Interviewer: The target is the GAF domain of the Xanthomonas campestris pv. campestris bacteriophytochrome: RVAKGLRSLIGFDRVMIYRFDEEWNGDIIAEARKPELEAYLGLHYPASDIPAQARALYLRNRVRQIADVGYQPSPIQPTVHPQLGTPVDLSDVSLRSVSPVHLEYLANMGVTATLVASIVVNDALWGLISCHHYSPHFTNHAMRDVTDAVARTLA

The starting minibinder is: GYHDDDLDVFMVTDDKGNKLFILHKFGSKEWLGLWKINGRYGHRIFSSLDDILRYFNLVKDDLEPVEDV

Computed backbone of the complex, before any changes:
Amino acid sequence: RVAKGLRSLIGFDRVMIYRFDEEWNGDIIAEARKPELEAYLGLHYPASDIPAQARALYLRNRVRQIADVGYQPSPIQPTVHPQLGTPVDLSDVSLRSVSPVHLEYLANMGVTATLVASIVVNDALWGLISCHHYSPHFTNHAMRDVTDAVARTLA
Amino acid sequence: GYHDDDLDVFMVTDDKGNKLFILHKFGSKEWLGLWKINGRYGHRIFSSLDDILRYFNLVKDDLEPVEDV
């Protein structure tokens, strides 16, 4: 219900609730998506998909986005920007806090844009609201605030 | 943690594309209203469903329960 309402409000192709178990594996426990997309509801993911380093950052950086996976620096992209001759994205890398492994998973799934909000219970990471879009999708501060408000209510 | 059965979840839409999403955890005094109105997003904590309806000039019949997939 929440995933469906949130998807309707912020316009992402897929909205999921991702829950961490005691060993930090993940389960998709709720999902709303376009009818033509493959369902991820009930799938299980190993802890290595979101390693401890990323989880620690998610406690500090409660909301994060990738507006266009194809534009962002990653192991899928050259480490040197062709136009500048240096890594153009040092500030982007520090802002995103996303591992190269995670970016590869997104590209392999065909996901172009994401928005993720942490669900924190008793100062521990309980789960995530994870939103996927299959074309570039920009979220402003207000959209991120709305998603964070939902995550806090779920906590 | 999260349980859908512990939540009131409603949506209001109009033919202009404006949307109001209402979320309330059972037993809480706080009602969360989240909206997109004229392209602008916002949210606010209200004390009751009636306060949300009054704030947006709505009646209960305008509410659509959001059902699980």

Where do they meet?

Designer: The binder's strands cover largely hydrophobic target helices, including Val2 to Ile10 and Ala142 to Leu154, while its loops reach the target's Arg1, Ile29 and Trp126. All structures and outcomes here are model predictions, untested by experiment. Substitutions are always in the binder, and the residues they contact are the target's.

Interviewer: What does Y2A/L34M do?

Designer: Loop residue Tyr2 touches Val2, Ile29, Ala30, Trp126 and Leu154; strand residue Leu34 meets Val146 and Val150. The pair is predicted to be tolerated, leaving the start as our reference, the best design so far. Met34 keeps its partners. Ala2 loses contact, but binder His3 moves in, perhaps compensating.

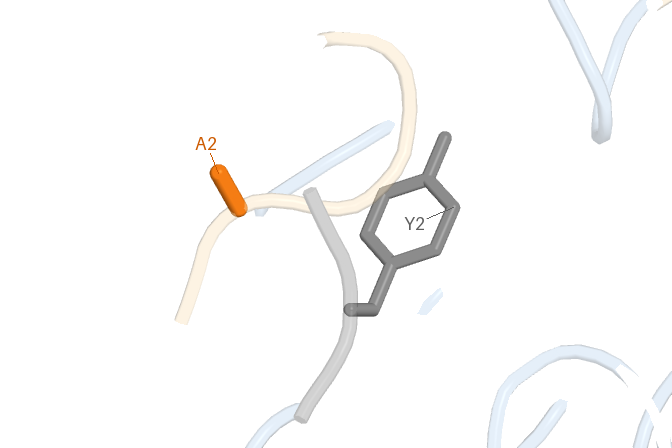
Y2A, with the old binder overlaid on the new pose and no target residue near enough to draw; close-ups show old side chains gray, new ones orange and target residues blue. The close-ups each come from a single predicted structure, whose polar contacts are dashed; a bond that most other predictions lack is treated as absent in the text.

Interviewer: And L7F?

Designer: Leu7, on the first strand, hydrogen-bonds to Arg1 through its backbone. The substitution is predicted to boost binding and enters the reference. Phe7 keeps that bond and reaches Thr153 and Leu154, probably burying more hydrophobic surface.

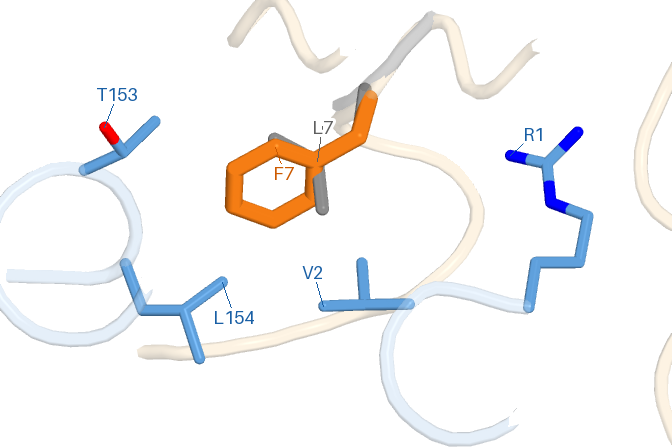
L7F with target Arg1, Val2, Thr153 and Leu154.

Interviewer: What about D4Y/F7S/K25F?

Designer: Loop residue Asp4 bonds to Arg1, Phe7 rests against Thr153 and Leu154, and second-strand Lys25 grazes Thr153 and Ala155. The predicted loss is large. No reliable pose emerges; losing the ring or the acid may contribute.

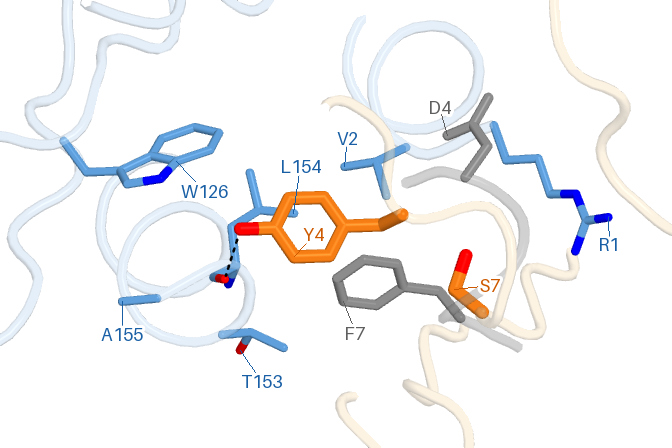
D4Y/F7S with target Arg1, Thr153 and Leu154.

Interviewer: Y2F/F7D?

Designer: Both original rings touch Leu154, with Tyr2 also against Val2, Ile29 and Trp126. This variant badly underperforms in silico and cannot be placed confidently. Burying aspartate could be costly, though its effect isn't isolated.

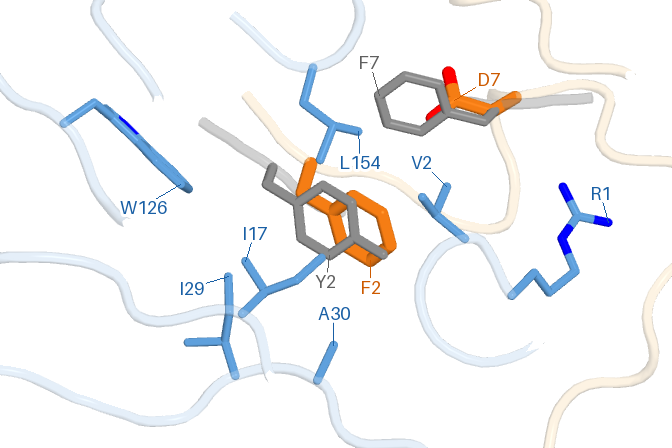
Y2F/F7D with target Val2, Ile29, Trp126 and Leu154.

Interviewer: How does G1M fare?

Designer: Terminal Gly1 only brushes Trp126. Methionine is predicted to be tolerated, but isn't kept. It reaches Val121, Trp126, Leu154 and Ala155 while binder Tyr2 loses Ile29 and Trp126, suggesting an even trade.

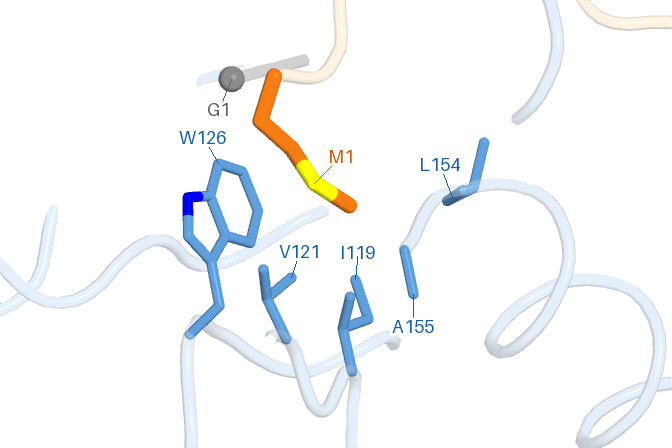
G1M with target Val121, Trp126, Leu154 and Ala155.

Interviewer: And L34A/E67V?

Designer: Leu34 contacts Val146 and Val150; Glu67, in the tail, bonds to Lys4 through its backbone. The pair is predicted to be advantageous and joins the reference. Val67 keeps the bond, Ala34 makes little contact, and binder Phe21 shifts from Leu6 to Val150. Repacking may help, but neither substitution can be credited alone.

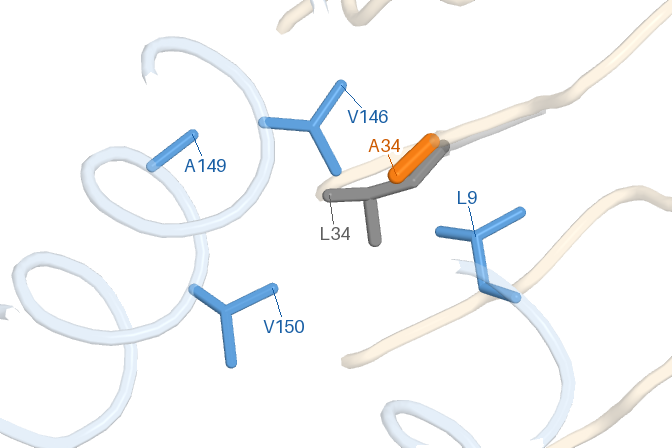
L34A with target Leu9, Val146 and Val150.

Interviewer: What happens with Y2V/Y41I?

Designer: Tyr2 sits among Val2, Ile17, Ile29, Trp126 and Leu154. Fourth-strand Tyr41 bonds to Leu9's backbone and touches Leu9, Ile10, Ala142 and Met143. The variant is predicted to diminish binding. The new valine misses target Val2 and Ile17; Ile41 gains Val146 but loses Leu9 and Ile10. Shorter reach and the missing hydroxyl bond are plausible causes.

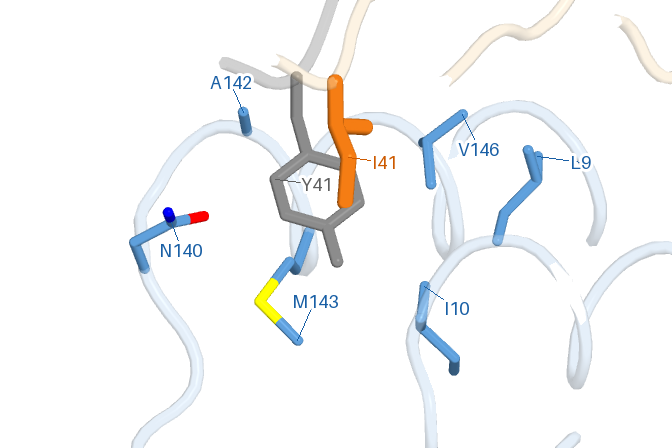
Y41I with target Leu9, Ile10, Ala142 and Met143.

Interviewer: V9W/F21A/V67W?

Designer: On the strands, Val9 touches Arg1 and Val2, and Phe21 covers Val2, Gly5, Leu9 and Val150. Val67 bonds to Lys4. The combination is predicted to be severely damaging, with no dependable pose. Crowding by tryptophan or a cavity at position 21 could be responsible.

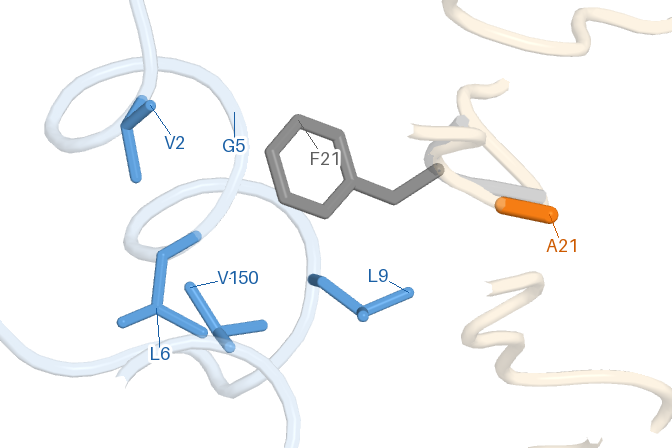
F21A with target Val2, Gly5, Leu9 and Val150.

Interviewer: What about D68N?

Designer: Tail residue Asp68 lies against Arg1 and bonds to its backbone. The prediction is essentially unchanged, so aspartate stays. Asn68 retains the bond, suggesting the charge is dispensable.

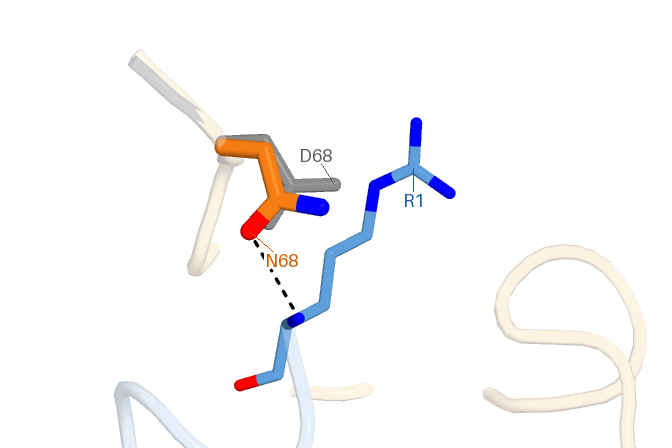
D68N with target Arg1.

Interviewer: And Y2F/F21L?

Designer: Tyr2 occupies the patch around Trp126, and Phe21 spans Val2, Gly5, Leu9 and Val150. The pair is predicted to be tolerated; the reference stands. Phe2 touches just Ile17, Ile29 and Ala30, and Leu21 just Gly5 and Leu9. A bond from binder Lys25 to Ala155's backbone may offset the reduced packing.

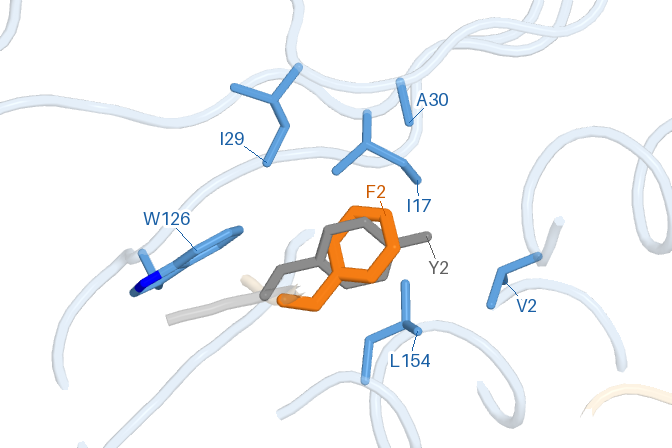
Y2F with target Ile17, Ile29, Ala30 and Trp126.

Interviewer: Y2F by itself?

Designer: Tyr2 again starts against Val2, Ile17, Ile29, Trp126 and Leu154. Removing its hydroxyl gives a predicted loss. Phe2 keeps those partners, binder Lys25 again bonds to Ala155, and binder Val67 loses its Lys4 bond. The contacts don't clearly explain the result.

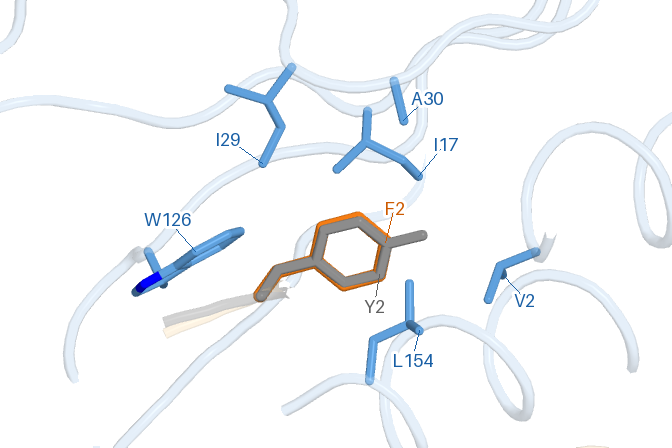
Y2F with target Val2, Ile17, Ile29, Trp126 and Leu154.

Interviewer: How about F21L/K25R/V69N?

Designer: Phe21 covers Val2, Gly5, Leu9 and Val150, Lys25 skims Thr153 to Ala155, and terminal Val69 hardly reaches Lys4. This variant outperforms in silico and becomes the reference. Leu21 keeps Gly5 and Leu9, Arg25 bonds to the backbones of Leu154 and Ala155, and Asn69 bonds to Lys4. Replacing glancing contacts with hydrogen bonds probably helps, though the contributions aren't separated.

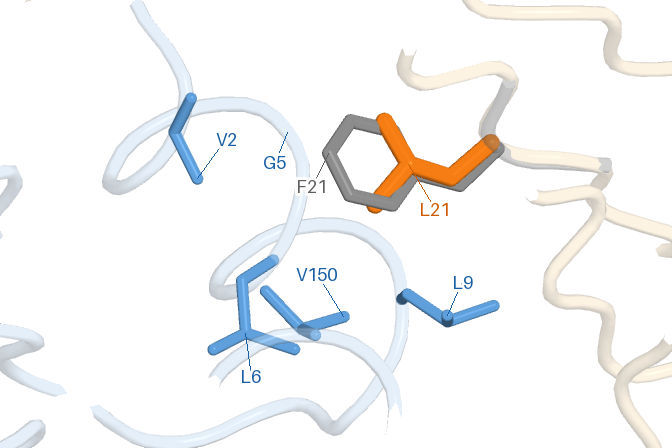
F21L with target Val2, Gly5, Leu9 and Val150.

Interviewer: F10L/G42S/V67E?

Designer: On the strands, Phe10 has no lasting contact and Gly42 grazes Val146; Val67 has its backbone bond to Lys4. The set is predicted to be neutral and isn't adopted. Each replacement behaves like its predecessor, which may explain why, although binder Tyr2 shifts toward Val121 and Ala155.

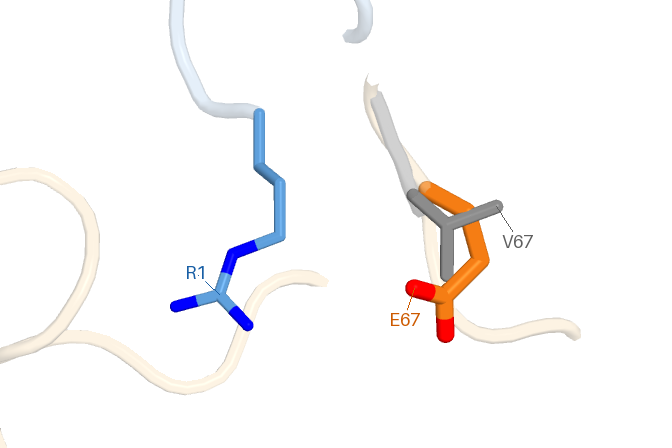
V67E with target Arg1.

Interviewer: And N38D/V59T/V67E?

Designer: Loop residues Asn38 and Val59 make no persistent contact, while Val67 bonds to Lys4. This is predicted to be damaging. Those roles persist, but binder Leu32 loses Thr153 and binder Tyr41 loses Val146, so the effect may be indirect.

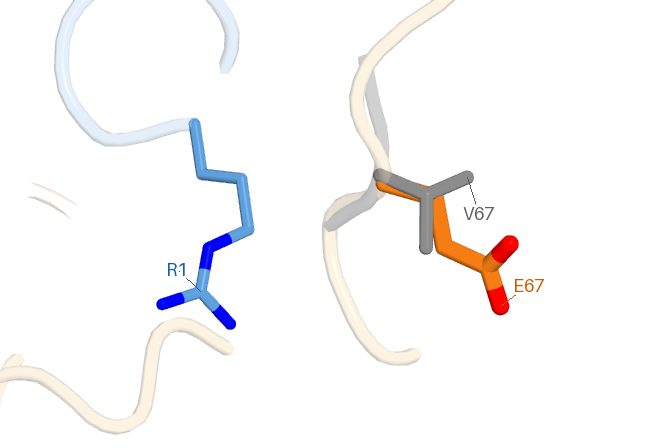
V67E beside target Arg1.

Interviewer: What does V67E do alone?

Designer: Val67 holds Lys4 through its main chain. Glutamate is predicted to be tolerated, with valine staying in the reference. The bond survives while contacts around target Arg1 rearrange. The previous loss therefore probably involves N38D, V59T or the combination.

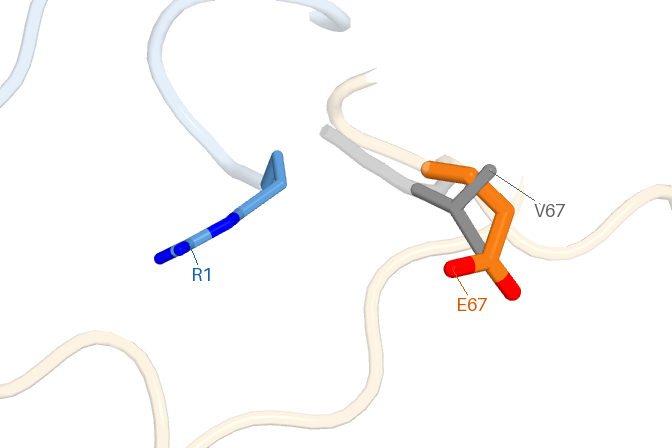
V67E near target Arg1.

Interviewer: G1Q/Y2F/V67E?

Designer: Gly1 skims Val121, Trp126, Leu154 and Ala155, Tyr2 fills its hydrophobic patch, and Val67 bonds to Lys4. A large predicted loss follows. Gln1 bonds to Trp126 and Glu67 retains Lys4, but Phe2 loses Val2 and Ile17, and binder Asp4 loses its salt bridge to Arg1. The binder's N-terminal loop may be disturbed.

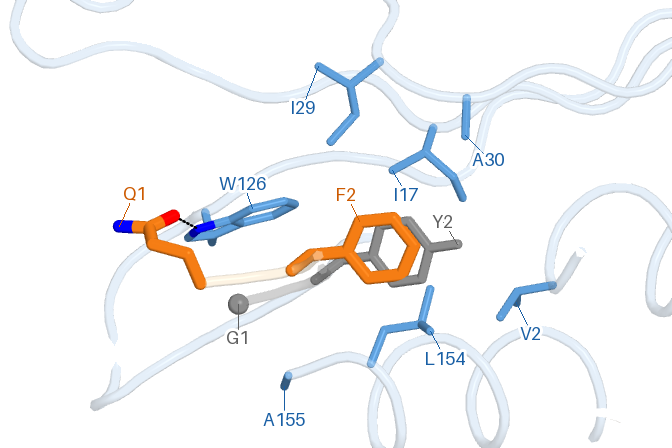
G1Q/Y2F with target Val2, Ile17, Trp126 and Leu154.

Interviewer: What about G1S?

Designer: Gly1 has only those faint contacts around Trp126. Serine makes no appreciable predicted difference and isn't retained. It rests against Trp126, presumably small enough to leave the loop undisturbed.

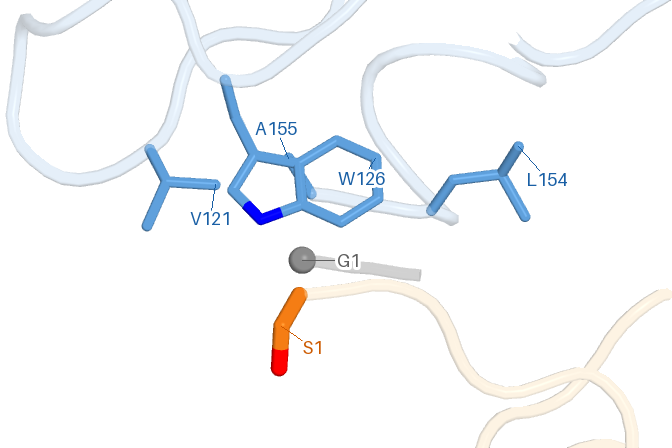
G1S with target Val121, Trp126, Leu154 and Ala155.

Interviewer: And L32S?

Designer: Third-strand Leu32 lies against Ala149, Val150 and Thr153. Serine is predicted to be tolerated, leaving the reference unchanged. It hydrogen-bonds to Thr153 while binder Leu23 picks up Val150, plausibly making up for lost packing.

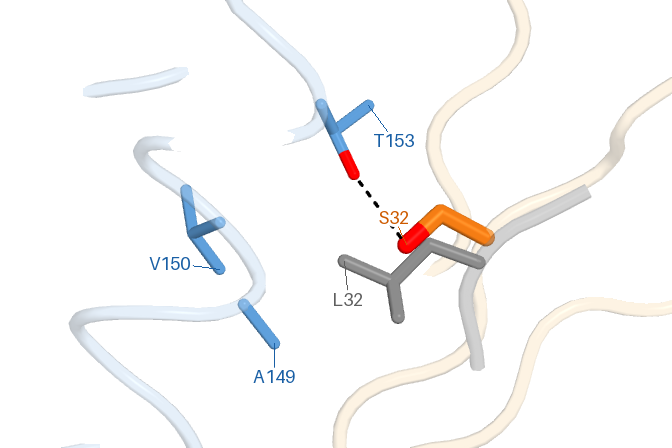
L32S with target Ala149, Val150 and Thr153.

Interviewer: How does G1Y/Y2F fare?

Designer: Gly1 brushes Trp126 and Leu154, which Tyr2 contacts along with Val2, Ile17 and Ile29. The pair is predicted to diminish binding sharply. There is no trustworthy pose, so competition between adjacent rings is only a guess.

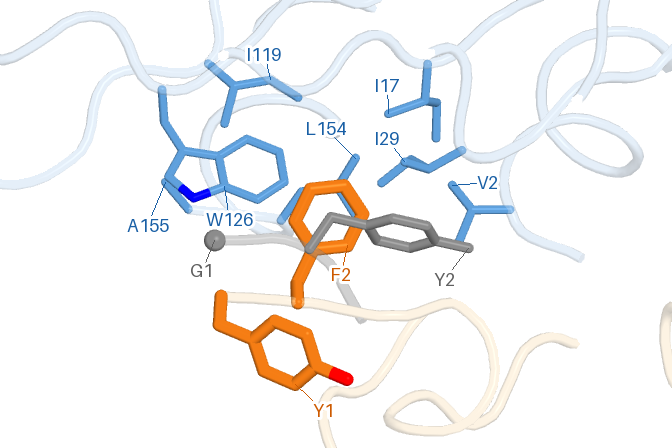
G1Y/Y2F with target Ile17, Ile29, Trp126 and Leu154.

Interviewer: Which design ranks best overall?

Designer: The one carrying L7F/F21L/K25R/L34A/E67V/V69N, which far outperforms the start in silico and has a confidently predicted interface: GYHDDDFDVFMVTDDKGNKLLILHRFGSKEWLGAWKINGRYGHRIFSSLDDILRYFNLVKDDLEPVVDN

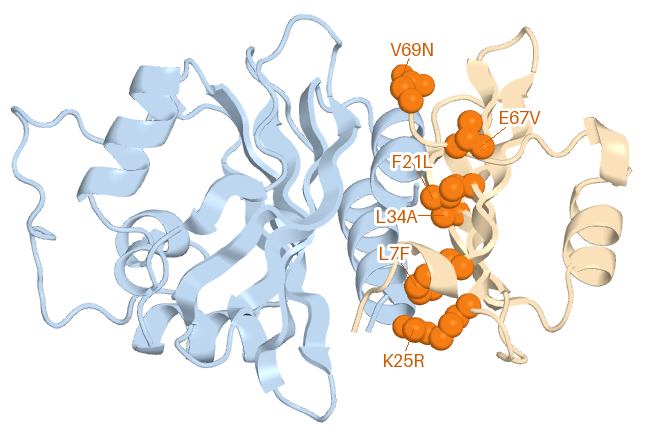
The final complex, with target pale blue, binder pale orange and side chains differing from the start as orange spheres.

Interviewer: What does this target want from a binder?

Designer: The predictions favor hydrophobic packing edged with hydrogen bonds. Binder Phe7, against Thr153 and Leu154, is the clearest individual gain. Tyrosine suits position 2, by Ile29 and Trp126, and position 41, where it also bonds to Leu9's backbone. Aliphatic side chains at binder positions 9, 21 and 23 cover the helices, while 32 and 34 can be small. At the edges, binder Asp4 pairs with Arg1, binder Arg25 bonds to the target's terminal backbone, and binder Asn69 bonds to Lys4.

The predictions disfavor Y2F in most settings, especially beside a larger residue at position 1, although alanine at 2 is tolerated alongside L34M. They also caution against polar residues at 7, and against alanine at 21 with tryptophans at 9 and 67, though that evidence comes only from combined substitutions.